Designing a minibinder against RimM

The target is ribosome maturation factor RimM, from unclassified Gammaproteobacteria.

Target sequence: MEYPDKDHLVIGKITGHYGIKGWVKVFSYSMPINNILNYKDWFFLFNDNFINYVLIDAKEHQKRIIVKFANIDTRDDAKEIIGKDVFINQLDLKKLEDNEYYWRDLEGLSVITAEGFYLGKIQYLFETGANDVMVVKEGNSEYLIPYSLGNIVTDINLDKRRVTVFWDINY

Starting binder: MDVRRVLRRMRILRARIEDEERMEAVALIESEGKKYYLALRYDEDTGAYLAIVFPVGGHRYYPLPVTEEENRKLFERVKRKQ

Predicted starting complex, target first:
Amino acid sequence: MEYPDKDHLVIGKITGHYGIKGWVKVFSYSMPINNILNYKDWFFLFNDNFINYVLIDAKEHQKRIIVKFANIDTRDDAKEIIGKDVFINQLDLKKLEDNEYYWRDLEGLSVITAEGFYLGKIQYLFETGANDVMVVKEGNSEYLIPYSLGNIVTDINLDKRRVTVFWDINY
Amino acid sequence: MDVRRVLRRMRILRARIEDEERMEAVALIESEGKKYYLALRYDEDTGAYLAIVFPVGGHRYYPLPVTEEENRKLFERVKRKQ
């Protein structure tokens, strides 16, 4: 089925009820999974019309997301959206918050130290069990810098395509 | 977008396994000169498998429902790259 409105983007699906007070389960298509929660205005398609449901609360545990909409207080209130695709308005697209960045957004960014030394560009990230690790290269030099936001990684500026780190190039 | 074509012609550049038992993973892929993020996801509430493609620099997610067998083949390709 083609969507009649080019300005709405599918970002998830309502997969079932959660409890009896109107909460519903959400399968997120976003990367990262919780990016879907950055949007307050969710839309569902009813008879070719996008109807706004306002997100007022959400809980995330591991990969499970449940949400609560304004004025949706019972299972009966929620039944019409069970199984429906979740849409957002393209105009509501938001810049990711620092603690929600994903490696697709970090690749290619320049990395500098707090003192201003350029270390190279992020090639990719990989998981080590504790933190993801940024692989940063400049020529033949390679740095493996833990992606520890608020600790080692102190600033991410997507507009300037730059990441600032506390990293001692001499050790 | 023809998601099945993207997946048939993809070269996996980087990958991370998220759940071995449920065959979930994320990857950066290239297909016919364009880059995409791929997520292999399992919906435990419905038992459905999805291959979700997102063009690098784009704004639209392209979810493709796949069979368990299709997901397993994709997952094994992604796993071999890790």

All structures and binding effects described here are computed, not measured.

1. How do R16E, Y37M and P63L together change the starting design's predicted binding? Result: They erode it severely. These binder strand positions originally rest on the target, Arg16 on Glu127, Tyr37 on Trp103 and Pro63 on Tyr29. The variant cannot be placed reliably. Putting an acid beside Glu127 may hurt, but the blame cannot be divided.

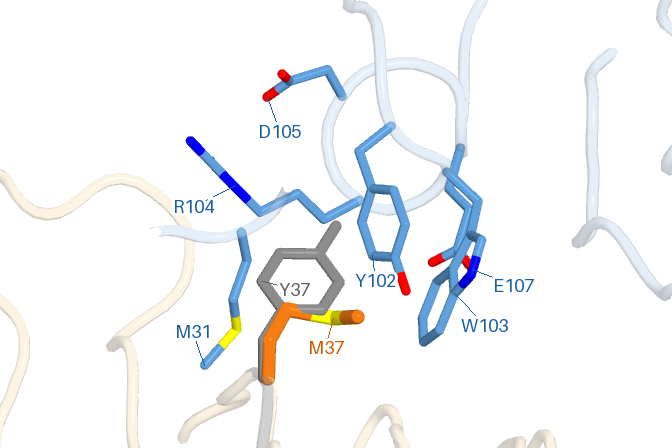
Y37M near target Trp103, overlaid on the earlier pose, with the old side chain gray, the new orange and target residues blue. These views use one predicted model apiece and draw its polar contacts as dashes; a bond that most other predictions lack is treated as absent in the text.

2. Is the D43S, L50I, Y61K variant predicted to bind more strongly than the running best, still the starting design? Result: No, far more weakly, with no dependable pose. On the binder's strands, Asp43 and Leu50 both touch target Phe27. Loop residue Tyr61 covers target Ile11, Tyr29, Ser30 and Met31 and hydrogen-bonds to Met31's backbone, so losing its ring is a plausible cause.

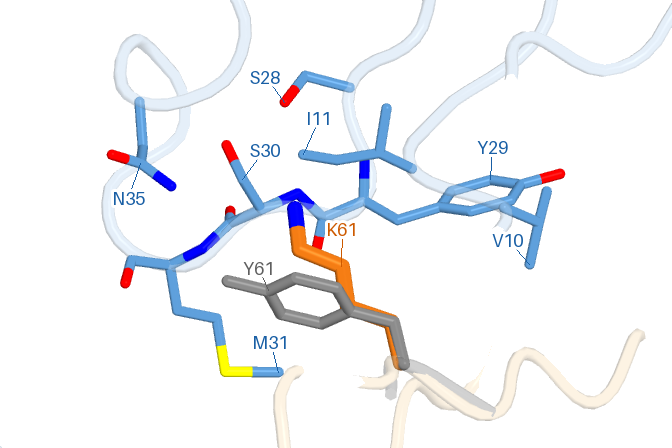
Y61K, overlaid on the earlier pose, near target Ile11, Tyr29 and Met31.

3. What do L38A and P63N do to target engagement? Result: Predicted engagement is much weaker, and the pose becomes uncertain. In the binder's third strand, Leu38 only grazes target Met31, while Pro63 in the fifth lies against target Tyr29. A polar asparagine may suit that ring poorly, though neither mutation is isolated.

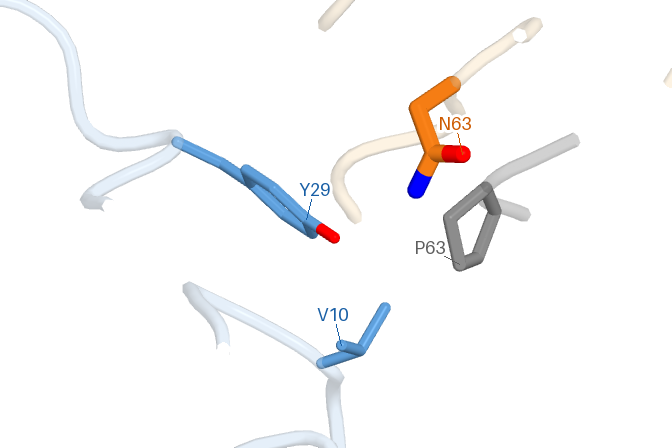
P63N with target Val10 and Tyr29.

4. True or false: R41Q would outperform the running best in predicted binding. Result: False, it falls far short. Binder Arg41, in the third strand, lies against target Phe27 and Ile33. Glutamine alone leaves no reliable pose, suggesting that arginine's reach or its flat, charged tip matters here.

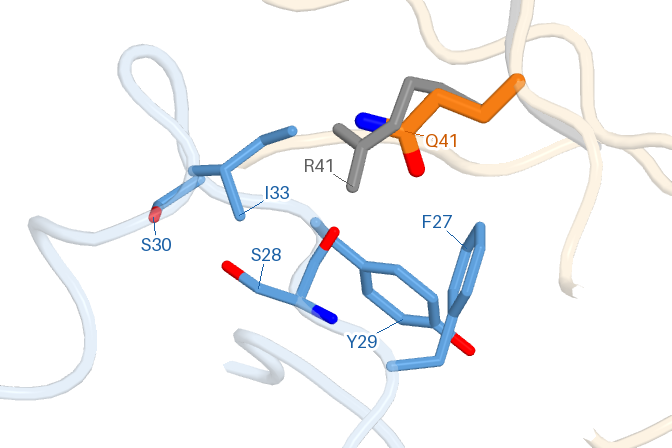
R41Q, overlaid on the earlier pose, near target Phe27 and Ile33.

5. How do R14N, R16I and R41H change predicted binding? Result: It drops sharply. In the binder's first strand, Arg14 leans on target Tyr124 and Phe126, and Arg16 on target Glu127. The variant has no convincing placement, and given step 4, losing Arg41 could be enough to explain that.

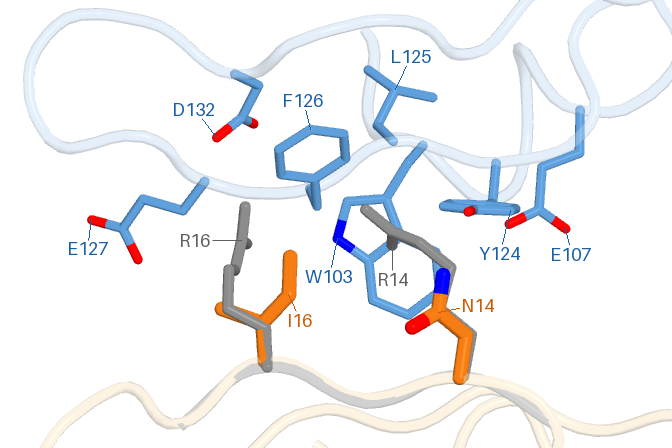
R14N and R16I, overlaid on the earlier pose, near target Tyr124, Phe126 and Glu127.

6. Is the D19H, R41K, P63K variant a stronger predicted binder than the running best? Result: No, far weaker, without a trustworthy pose. Binder Asp19, in the first strand, has no lasting target contact to lose. Lysine keeps the charge at binder position 41, but Pro63, which meets target Tyr29, changes too, so charge alone is not cleanly tested.

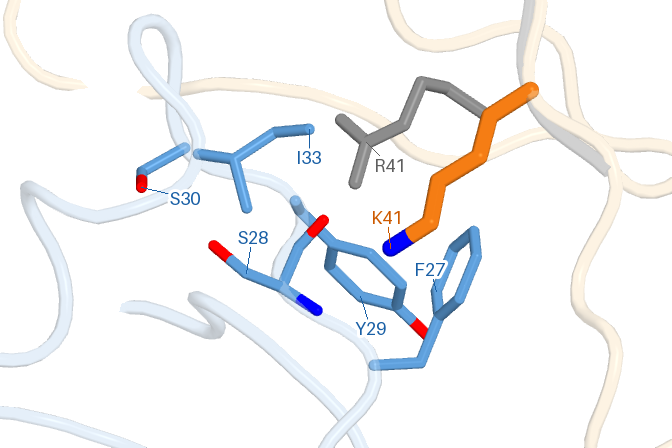
R41K, overlaid on the earlier pose, near target Phe27 and Ile33.

7. What follows for engagement from K35E and P65E? Result: Predicted engagement is stronger, and both mutations carry forward. Neither binder strand position previously holds a steady contact. Glu35 now forms a salt bridge with target Arg104, while Glu65 stays unengaged. Binder Arg14 also pairs with target Glu107. The charge reversal facing Arg104 is the likelier contributor, though it is not tested alone.

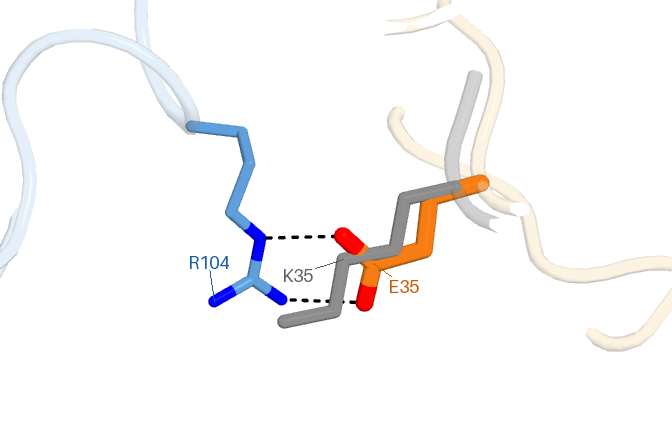
K35E with target Arg104.

8. True or false: L50Y would beat the running best in predicted binding. Result: True, and Tyr50 is kept. This fourth-strand binder position meets target Phe27 and Tyr29 both before and after. Binder Pro63 gains target Val10, while binder Arg16 loses a salt bridge to target Asp132. The side chain may fit the aromatic patch better, but the contacts do not settle why.

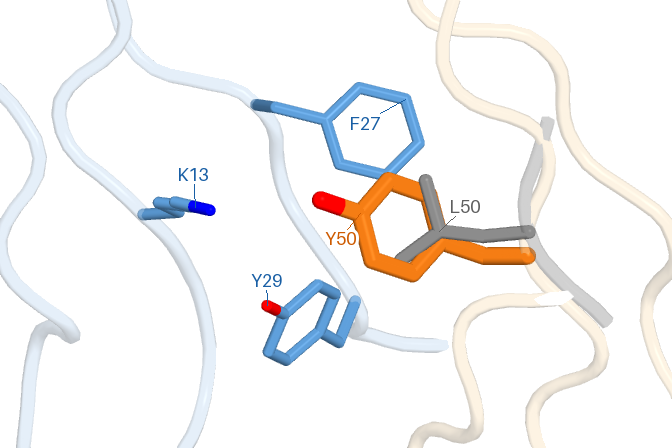
L50Y with target Phe27 and Tyr29.

9. How does D19E change predicted binding? Result: It leaves binding about as it is and is not adopted. In the running best, binder Asp19 now has a salt bridge with target Lys63. The longer glutamate only brushes that lysine, so the pairing seems dispensable.

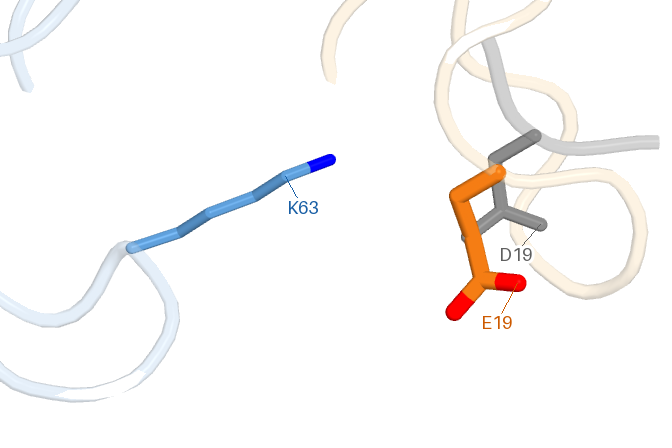
D19E with target Lys63.

10. Is the R41I, Y50V variant expected to bind more strongly than the running best? Result: No, far more weakly, and it has no credible pose. Binder Arg41 by now also hydrogen-bonds to the backbone of target Ser28, which isoleucine's side chain cannot do. Valine also offers target Phe27 and Tyr29 less surface than binder Tyr50.

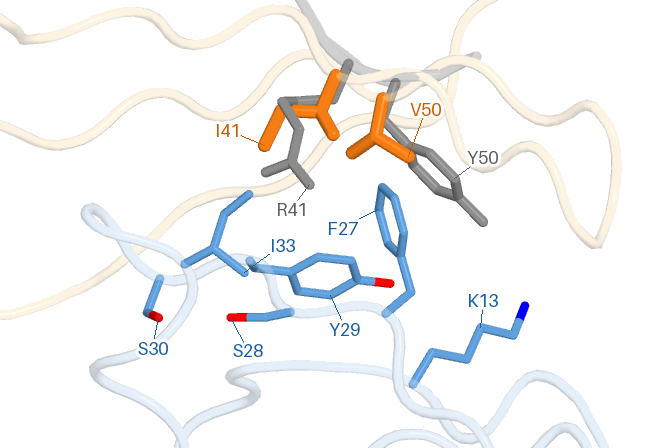
R41I and Y50V with target Phe27, Ser28 and Tyr29.

11. What do E18L, F54R and N71F mean for engagement? Result: Predicted engagement hardly changes, and none is retained. The binder's first strand gains a contact between Leu18 and target Glu127. In its fourth, Phe54 rests on target Met31, whereas arginine only skims Met31, Glu100, Tyr102 and Asp105. Helical position 71 remains unengaged. Small gains and losses may cancel.

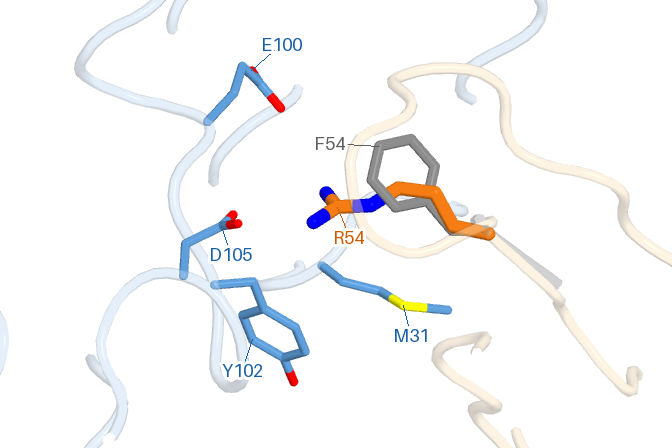
F54R with target Met31, Glu100, Tyr102 and Asp105.

12. True or false: R14Q, E24I and E44Q together would outperform the running best in the predictions. Result: False, they underperform. Three salt bridges vanish: binder Arg14 with target Glu107, second-strand Glu24 with target Lys63, and loop Glu44 with target Arg64. The neutral replacements make faint contact at most, suggesting that these charge pairs help collectively.

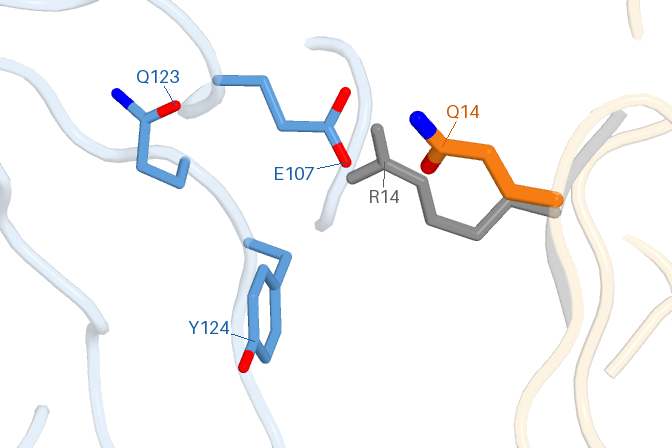
R14Q with target Glu107 and Tyr124.

13. How does Y50I alter predicted binding? Result: Binding is about the same, so binder Tyr50 stays. Isoleucine keeps the contact with target Phe27 but loses Tyr29. An aromatic ring is evidently not required, which also points toward the other two mutations in step 2.

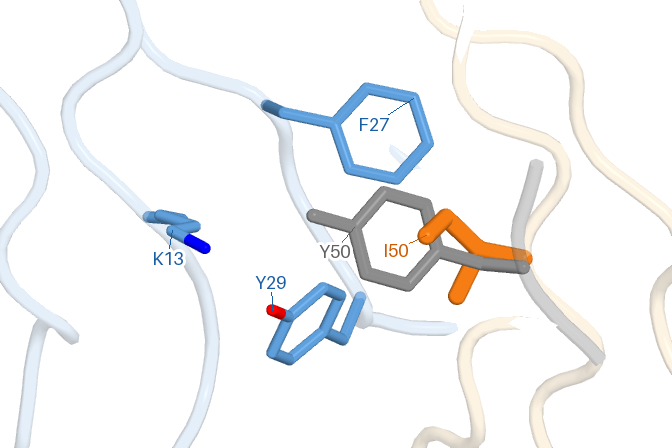
Y50I with target Phe27 and Tyr29.

14. Is R41M a stronger predicted binder than the running best? Result: No, much weaker. Methionine at binder position 41 still reaches target Phe27 but loses Ile33 and the hydrogen bond to Ser28's backbone. Since glutamine also does badly alone, neither a greasy chain nor a shorter polar one appears to replace arginine.

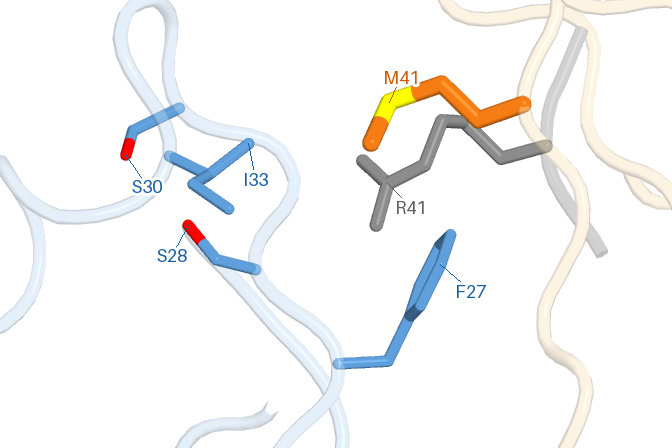
R41M with target Phe27, Ser28 and Ile33.

15. What is the consequence of L28W and Y61F for engagement? Result: Predicted engagement is far weaker, and the binder shifts. Its second-strand position 28 moves from target Arg104 to Tyr124. Binder Phe61 retains target Tyr29 and Ser30 but loses Ile11 and Met31, including the hydrogen bond to Met31. The missing hydroxyl, tryptophan's bulk or both could be responsible.

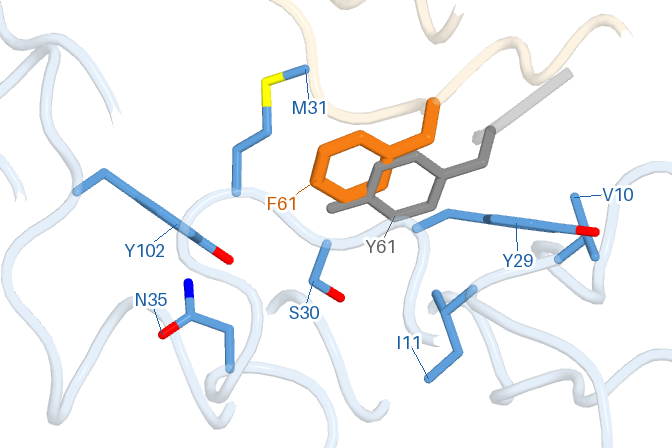
Y61F with target Ile11, Tyr29, Ser30 and Met31.

16. True or false: L28V, F54R and H59F together would surpass the running best in predicted binding. Result: True, and all three carry forward. The pose shifts, with binder position 28 leaving target Arg104 for Tyr124 and Phe126. Binder Arg54 trades the Met31 contact for a salt bridge with target Glu107. Loop residue Phe59 keeps histidine's contacts with target Leu9, Gln90 and Leu93, minus a hydrogen bond to Gln90, and may suit the leucines better. Binder Arg14 gains target Phe126 and Glu142. F54R also appears in the tie at step 11, so no one mutation earns the credit.

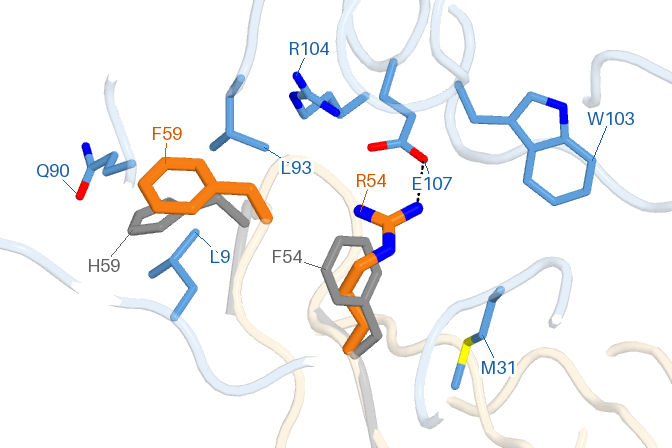
H59F and F54R, with the old binder overlaid on the new pose, near target Leu9, Leu93 and Glu107.

17. How does E24R change predicted binding? Result: It makes little difference and is not kept. Binder Arg24 loses glutamate's salt bridge with target Lys63, and binder Glu44 loses target Arg64. Meanwhile, binder Arg41 gains hydrogen bonds to the target backbone at Ser28, Tyr29 and Ser30, which may compensate.

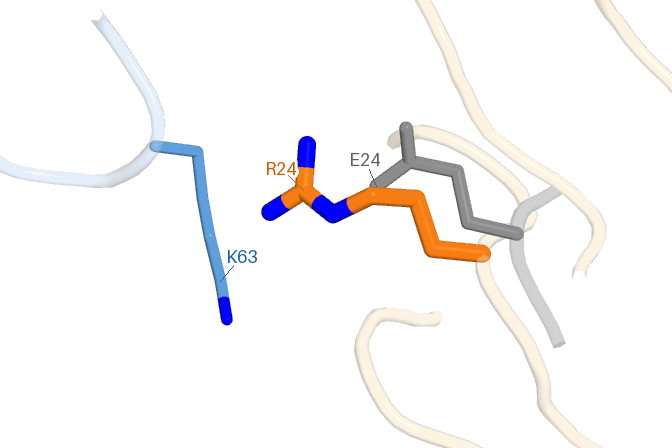
E24R with target Lys63.

18. Is L38P predicted to bind more strongly than the running best? Result: No, about equally, so binder Leu38 stays. Its faint contact with target Met31 disappears, as does binder Arg14's salt bridge with target Glu142. Proline usually disturbs strands, and the contacts do not explain this tolerance.

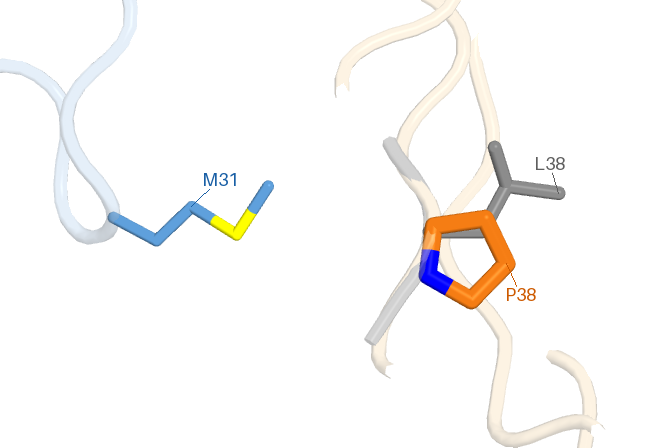
L38P with target Met31.

The best design overall comes from step 16 and carries L28V, K35E, L50Y, F54R, H59F and P65E. Its interface is modelled with confidence, and it is predicted to bind far better than the start.

Final binder: MDVRRVLRRMRILRARIEDEERMEAVAVIESEGKEYYLALRYDEDTGAYYAIVRPVGGFRYYPLEVTEEENRKLFERVKRKQ

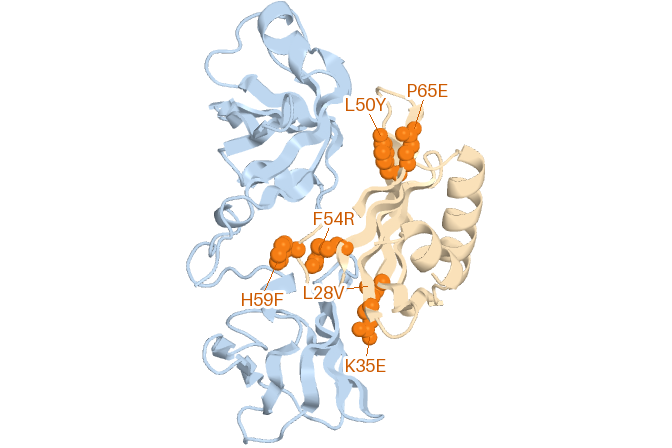
The final complex, with the target pale blue, the binder pale orange and side chains changed from the start as orange spheres.

The predictions favor a binder that covers the target's surface from Phe27 to Ile33. Binder Arg41 is the clearest requirement, since every variant lacking it fares far worse. Tyr61 and Pro63 also look worth preserving beside target Tyr29, although they are only changed alongside other positions. Position 50 does well with tyrosine or isoleucine against target Phe27.

Around that center, the favored design sets hydrophobic Val28 against target Tyr124 and Phe126, Tyr37 against Trp103, and Phe59 against Leu9 and Leu93. Its charges complement the target's: binder Arg14, Arg16 and Arg54 meet Glu142, Glu127 and Glu107, while binder acids meet Lys25, Lys63 and Arg64. Some edge pairings can be lost at little predicted cost. The predictions argue against neutralizing several together, against removing the hydroxyl-bearing ring at position 61, and above all against replacing Arg41.